# Changing a minibinder against a DUF2087 domain-containing protein

The target is a DUF2087 domain-containing protein from Streptomycetaceae.

Target sequence: MFAAGQSRAEQVVAGRGVEAFFRDGRLTSVPRKPGRREELLAHLTRTLFTEGRPYTEREVNDTIRTVHEDCSALRRHLVEGGFLARTKDGSSYHRVR

Starting binder: SKIEKVEKKLVEIMRALGMSEDKARKAAGRLAKLYESLKSSPGGAEDFAEIVAPLLALIIRGRISKLSEERKREVAKLVRELVPLLEELEQ

Structure prediction before any mutation:
């Protein structure tokens, strides 16, 4: 047990504000307010994607599908928000932030 | 197979948390499909394990307060059993 004990607990606390958007691990809504959406997208990026790893679009879609069926919309939000970057030919994605 | 053991354990955990069998099987199945997608890349099993933990934590947090102490102990036991199964995927 860590002396501060709590790096995982700190991650859980940081994600607490987004709990309202999930039920049983599935996203029930994407907030329309920019600040709340930013929080959700940051949470999804941190929990679903690894820095330094290239992903195919299929891998990105399958990863998002663990929490949301409409993966195309979330993928678009993640790229537009600067969380993921897509190569020019669309063959690869990587985590930016 | 190793992923089948993980999938079965995830169903057991979700059922112990009070999820319906249908919902538990669907959730665990999506995770098993993700593993199959990721396993061909280096580090894919580790990436998978890193996704499973926070998703499971969200489900547990949403349901744990409704459980008896006996059922909470059952969930804790099952989660402990999941850890070595995930480590086997990473081998």
């Amino acid at each position: 047990m860590f002396a501060a004990g709590q790096s995982r607990a700190e991650q859980v606390v940081a994600g607490r504000g987004v709990e309202a958007f999930f039920r049983d691990g599935r996203l029930t809504s994407v907030p329309r307010k920019p600040g709340r959406r930013e929080e959700l997208l940051a949470h999804l990026t941190r929990t679903l994607f690894t820095e330094g790893r290239p992903y195919t679009e299929r891998e990105v879609n399958d990863t998002i599908r663990t929490v949301h069926e409409d993966c195309s919309a979330l993928r678009r939000h993640l790229v537009e928000g600067g969380f993921l970057a897509r190569t020019k030919d669309g063959s690869s994605y990587h985590r930016v932030r | 197979s190793k992923i089948e053991k993980v999938e079965k354990k995830l169903v057991e955990i979700m059922r112990a948390l009070g999820m319906s069998e249908d919902k538990a099987r669907k959730a665990a199945g999506r995770l098993a499909k993700l593993y199959e997608s990721l396993k061909s890349s280096p580090g894919g099993a580790e990436d998978f394990a890193e996704i499973v933990a926070p998703l499971l934590a969200l489900i547990i947090r949403g349901r744990i307060s409704k459980l008896s102490e006996e059922r909470k102990r059952e969930v804790a036991k099952l989660v402990r059993e999941l850890v070595p199964l995930l480590e086997e995927l990473e081998q």

Every structure and binding outcome here comes from computation, not experiment.

## 1. E50→H

If the binder is given E50→H, it is predicted to bind the target better. Glutamate at this helix 3 position only grazes target T47 and T50, and histidine only grazes T47. Elsewhere, binder L55 trades target V67 for G25. These contacts do not clearly explain the gain. The mutant becomes the parent, the design on which further changes are made.

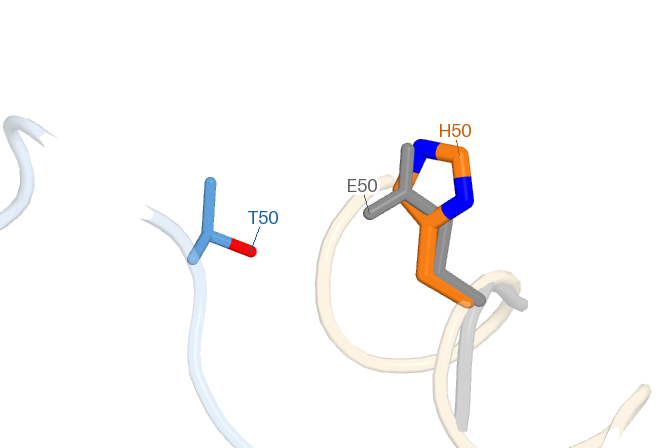
E50→H beside target T50, with the old side chain gray, the new one orange and the target's residues blue. Each close-up shows one of several predicted models, with close polar atoms joined by dashes; only those that persist from model to model count as bonds in the text.

## 2. I51→W/R63→Y

When I51→W/R63→Y is applied, modelled contact with the target weakens sharply. In the parent's helix 3, I51 rests against target L48 and R63 forms a salt bridge with target D24. The mutant cannot be placed reliably on the target. Tryptophan may be too bulky, or the lost charge may matter, but the pair cannot separate these causes. The parent stays.

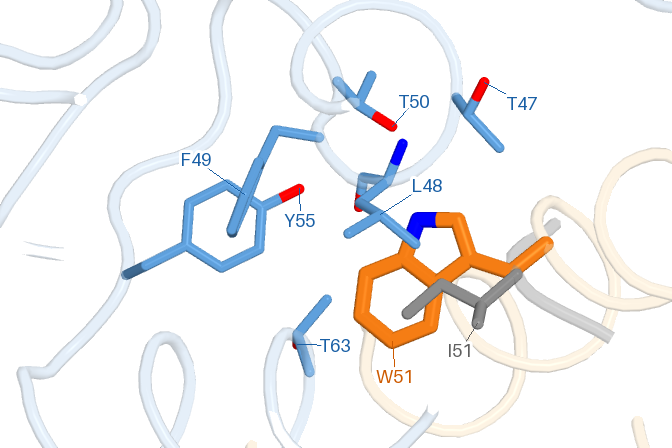
I51→W with target T47, L48, F49, T50, Y55 and T63.

## 3. L58→M

The predicted effect of L58→M on affinity is beneficial. Both side chains reach from helix 3 to target E19 and F22, and binder K23 now also leans against target D24. With the same partners before and after, the longer, more flexible methionine may simply fit them better. This mutant is the new parent.

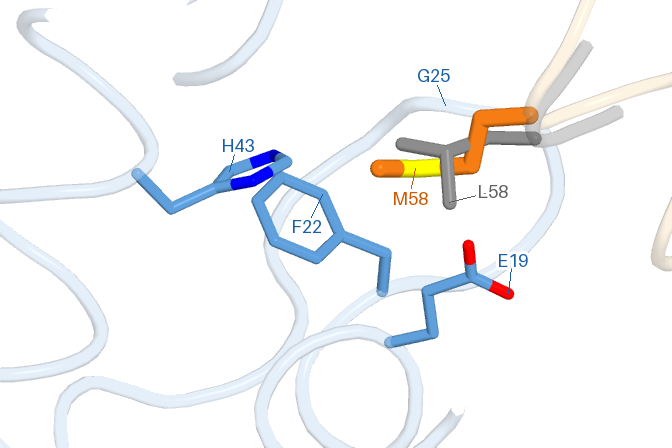
L58→M with target E19, F22, G25 and H43.

## 4. L38→Y

Given L38→Y, the binder is predicted to bind worse. Leucine in helix 2 lies against target E59, whereas tyrosine meets target R53 and hydrogen-bonds to T63. Meanwhile, binder L31, L55 and M58 lose contact with target T66, G25 and E19, respectively. The large ring may win its hydrogen bond at the expense of the wider fit. The parent keeps L38.

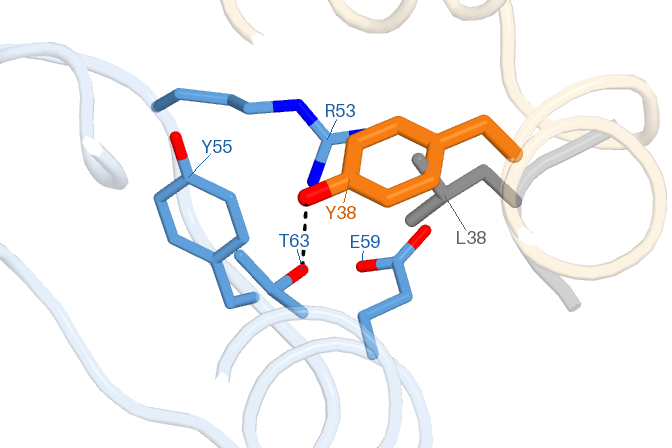
L38→Y with target R53, Y55, E59 and T63.

## 5. L31→F

When L31→F is applied, binding is expected to persist about unchanged. Either side chain on helix 2 touches target T66, and binder L55 shifts from target G25 to V67. The ring seems to offer little that leucine does not already supply, and the change is not kept.

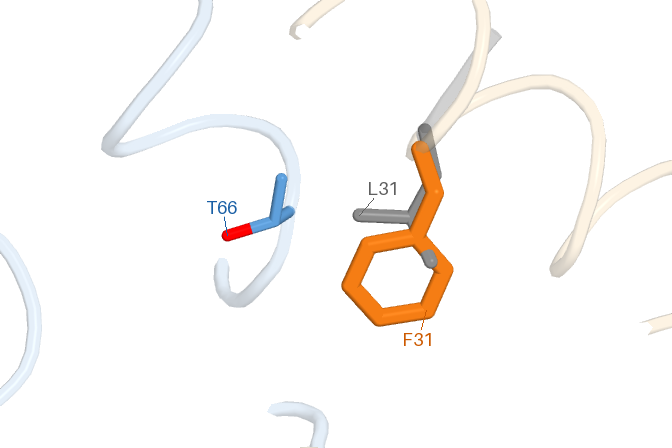
L31→F beside target T66.

## 6. K23→N/I59→R

The expected effect of K23→N/I59→R on affinity is strongly detrimental. In helix 2, asparagine gives up lysine's salt bridge to target D24. In helix 3, arginine keeps isoleucine's contacts with target D24 and G25 and adds a hydrogen bond to the D24 backbone. However, the binder shifts, and its L55 and M58 lose target G25 and E19, respectively. Either change could be responsible, and neither is kept.

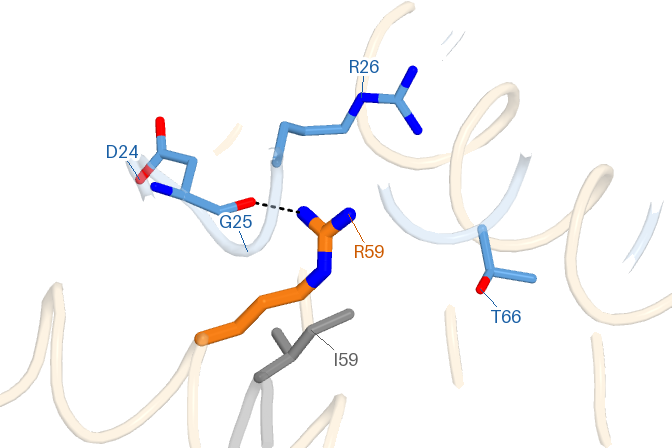
I59→R with target D24, G25, R26 and T66.

## 7. M58→V

If the binder is given M58→V, it is predicted to bind far worse. Methionine lies against target E19 and F22, while valine only brushes G25. Binder K23 also sits less snugly against target D24. Since leucine and methionine both reach E19 and F22, valine is probably too short, and its branching near the backbone also suits a helix less well. M58 stays.

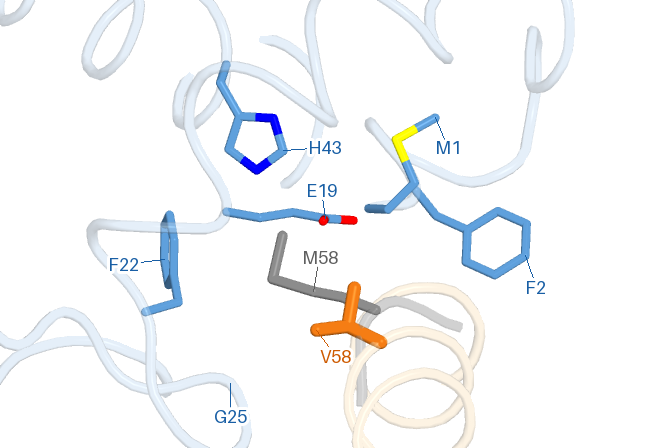
M58→V with nearby target residues, including E19, F22, G25 and H43.

## 8. R30→G/L34→F

With R30→G/L34→F applied, computed binding weakens greatly. Glycine removes the contact between binder R30 and target R26, while phenylalanine retains leucine's partners, target D62, T63 and T66. Glycine may loosen helix 2, which carries both changes, or the ring may fit poorly. The blame cannot be divided, and the parent stands.

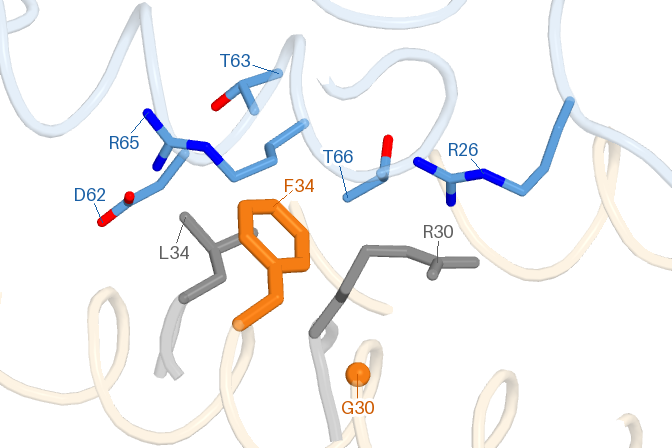
R30→G/L34→F with target R26, D62, T63, R65 and T66.

## 9. K23→S

Little effect on affinity is expected from K23→S. Serine makes no lasting contact with the target, so lysine's salt bridge to target D24 appears dispensable, perhaps because binder R63 also pairs with that aspartate. This points toward I59→R as the costlier change in mutant 6, although serine is an imperfect stand-in for asparagine. The parent keeps K23.

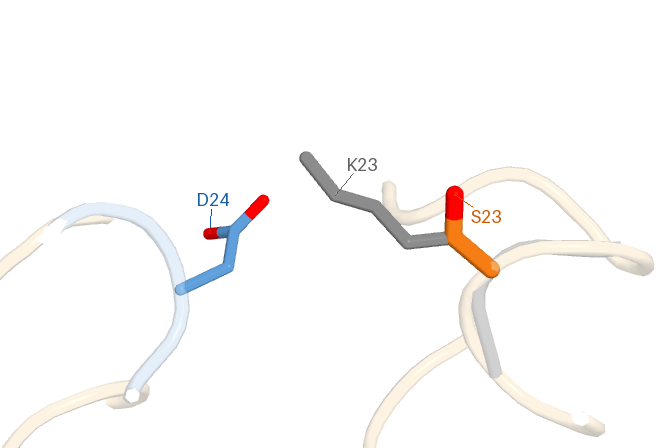
K23→S beside target D24.

## 10. R30→K

Given R30→K, the binder is expected to bind worse. Both residues lie against target R26 despite sharing its positive charge, and lysine even adds a salt bridge to target E69. The contacts therefore do not explain the loss. One possibility is that arginine's flat guanidinium group stacks on another arginine in a way lysine cannot. R30 stays.

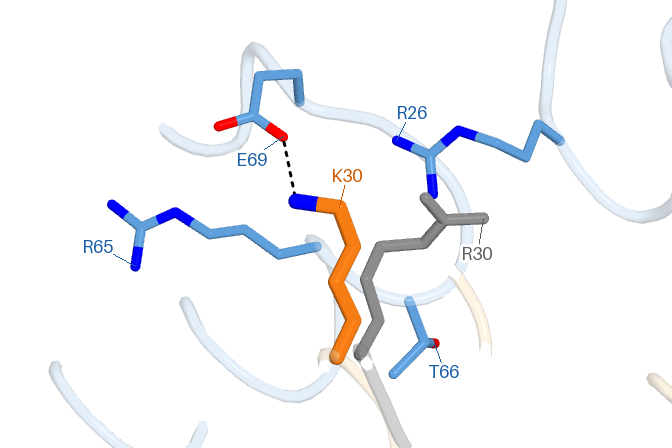
R30→K with target R26, R65, T66 and E69.

## 11. H50→K/P54→W

When H50→K/P54→W is applied, contact with the target is predicted to strengthen. The parent's H50 and P54, both in helix 3, only skim target T47. Lysine finds no stable partner, but tryptophan settles against target F22, T47, L48 and V67. Binder K33 also gains contact with target D62, binder M58 reaches target G25, and the backbone of binder P42 hydrogen-bonds to target R53.

Covering this largely hydrophobic patch is a plausible source of the gain, and removing proline may steady the helix, though neither change is tested alone. Both pass into the new parent.

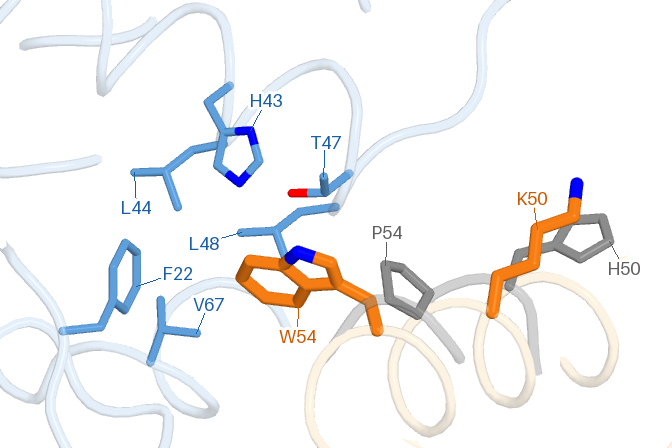
H50→K/P54→W with target F22, H43, L44, T47, L48 and V67.

## 12. K23→S/K33→R

K23→S/K33→R is expected to leave affinity about the same. Serine again drops the salt bridge to target D24. Further along helix 2, arginine touches target D62 as lysine does, without lysine's close approach to the positive target R65. The hydrogen bond from binder P42 to target R53 disappears. These differences seem minor or offsetting, and the parent is retained.

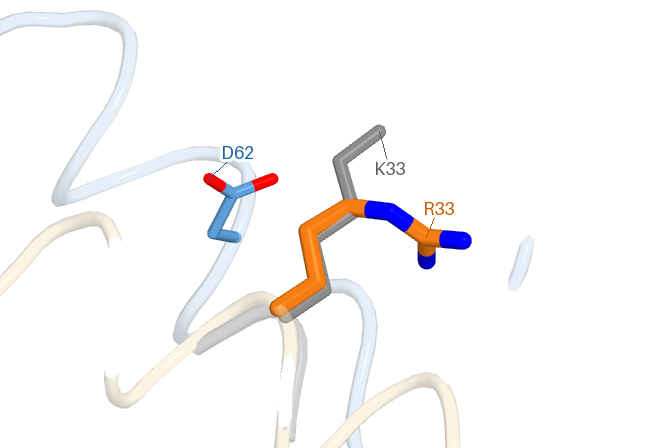
K33→R beside target D62.

## 13. L34→Y/R63→N

If the binder is given L34→Y/R63→N, it is predicted to bind worse. Tyrosine keeps leucine's contacts and adds a hydrogen bond to target T63, while asparagine reduces the salt bridge with target D24 to a faint touch. Binder D47 and K50 gain hydrogen bonds, but binder K33 and S37 no longer sit snugly on target D62. The extra bonds apparently cannot make up for the lost bridge, the disturbed packing, or both. Neither change is kept.

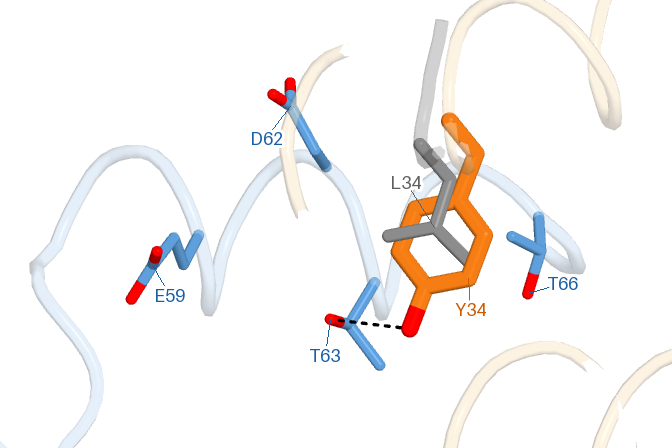
L34→Y with target E59, D62, T63 and T66.

## 14. I59→V

With I59→V applied, modelled binding stays much as it is. Valine touches target D24 just as isoleucine does, although binder P42 loses its hydrogen bond to target R53. A smaller nonpolar side chain seems sufficient here but brings no advantage, so I59 remains.

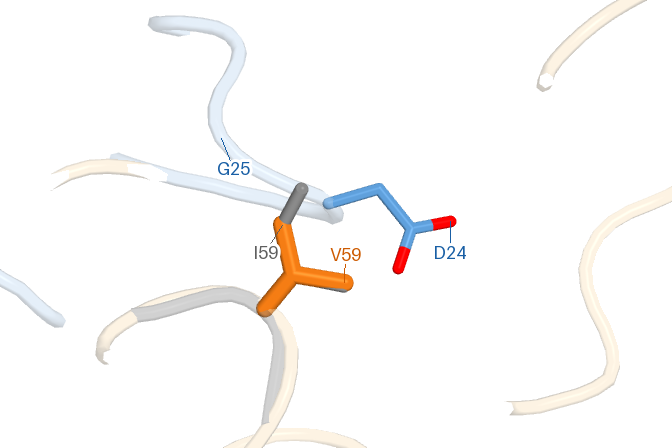
I59→V with target D24 and G25, the old binder overlaid on the new pose.

## 15. L34→H

The predicted effect of L34→H on affinity is severely detrimental. Histidine still meets target T63 and T66 but replaces leucine's packing against D62 with a hydrogen bond to its backbone. Binder K33 also loses contact with target D62. This lone change suggests that position 34 prefers leucine's nonpolar shape to a polar ring, and it is consistent with the losses in the pairs containing phenylalanine or tyrosine there. L34 stays.

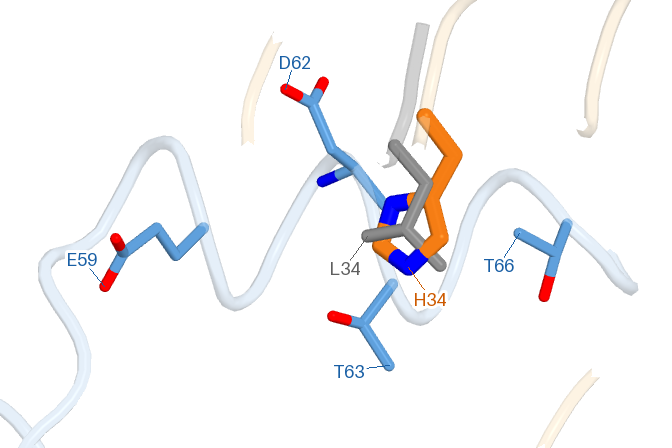
L34→H with target E59, D62, T63 and T66.

## 16. K23→R

Given K23→R, the binder is expected to bind no differently. Arginine preserves the salt bridge to target D24 and nestles against that residue as well. As neither removing nor extending this contact matters much, position 23 appears tolerant. The parent is unchanged.

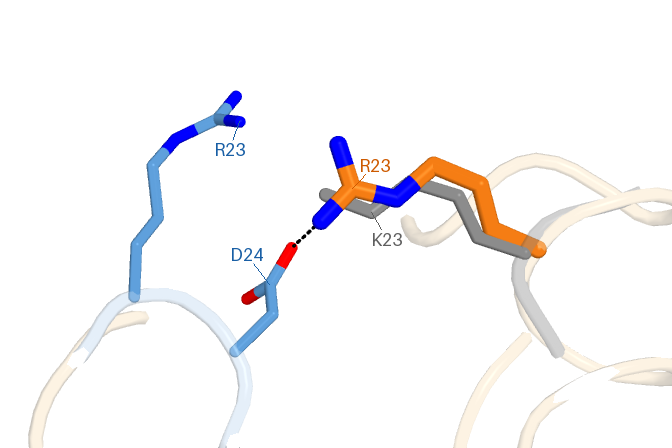
K23→R with target R23 and D24.

## 17. R61→H/R63→H

When R61→H/R63→H is applied, contact with the target is predicted to weaken. In helix 3, R61 forms a salt bridge with target E19, and R63 with target D24. H61 hardly reaches E19, and H63 offers D24 a hydrogen bond instead. Binder K33 and M58 also lose target D62 and E19, respectively. Shorter and mostly uncharged, histidine is probably a poor substitute at one or both positions. The arginines stay.

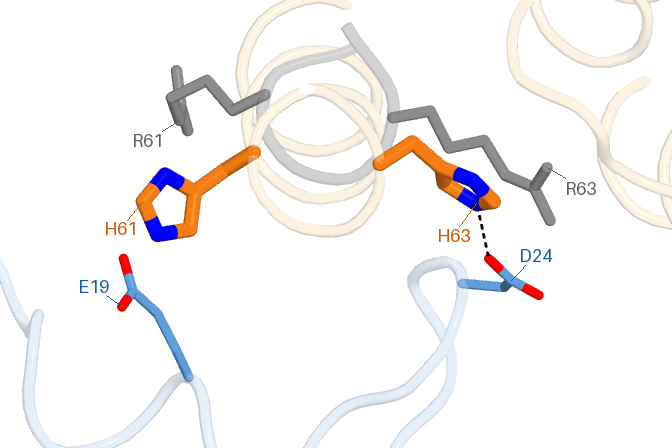
R61→H/R63→H with target E19 and D24.

## The final design and what the target wants

The best design is mutant 11, which carries E50→K/P54→W/L58→M relative to the start and is predicted to bind far better than the starting binder.

Final binder: SKIEKVEKKLVEIMRALGMSEDKARKAAGRLAKLYESLKSSPGGAEDFAKIVAWLLAMIIRGRISKLSEERKREVAKLVRELVPLLEELEQ

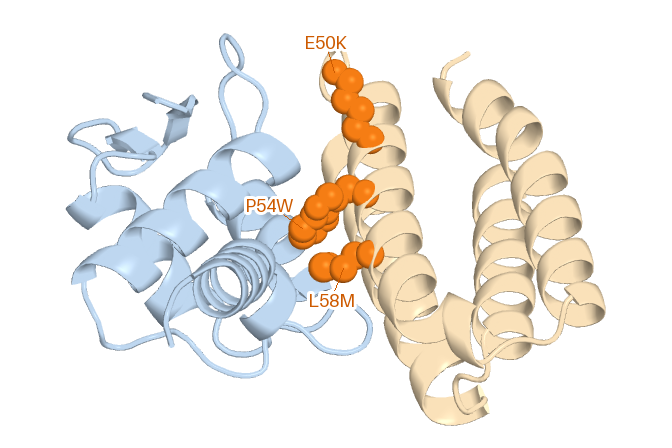
The final complex, with the target pale blue, the binder pale orange and the side chains changed from the start as orange spheres.

The predictions favor hydrophobic side chains with enough reach on binder helix 3. Tryptophan at 54, introduced together with K50, covers target F22, T47, L48 and V67, while binder I51 also meets L48. At 58, methionine suits target E19 and F22 better than leucine, and far better than valine. On helix 2, the predictions favor leucine at 34 against target D62, T63 and T66, leucine at 38 against target E59, and arginine at 30 beside target R26.

Around this packing, they favor keeping binder R61 and R63 paired with target E19 and D24, though that evidence comes only from double changes. Binder position 23 accepts lysine, arginine or serine, 31 accepts leucine or phenylalanine, and 59 accepts isoleucine or valine.

The predictions argue against histidine at 34, tyrosine at 38, lysine at 30 and valine at 58. Paired changes also cast doubt on other rings at 34, glycine at 30, tryptophan at 51 and arginine at 59. On this target, a new hydrogen bond or salt bridge is no assurance of better predicted binding, especially when existing packing is lost along the way.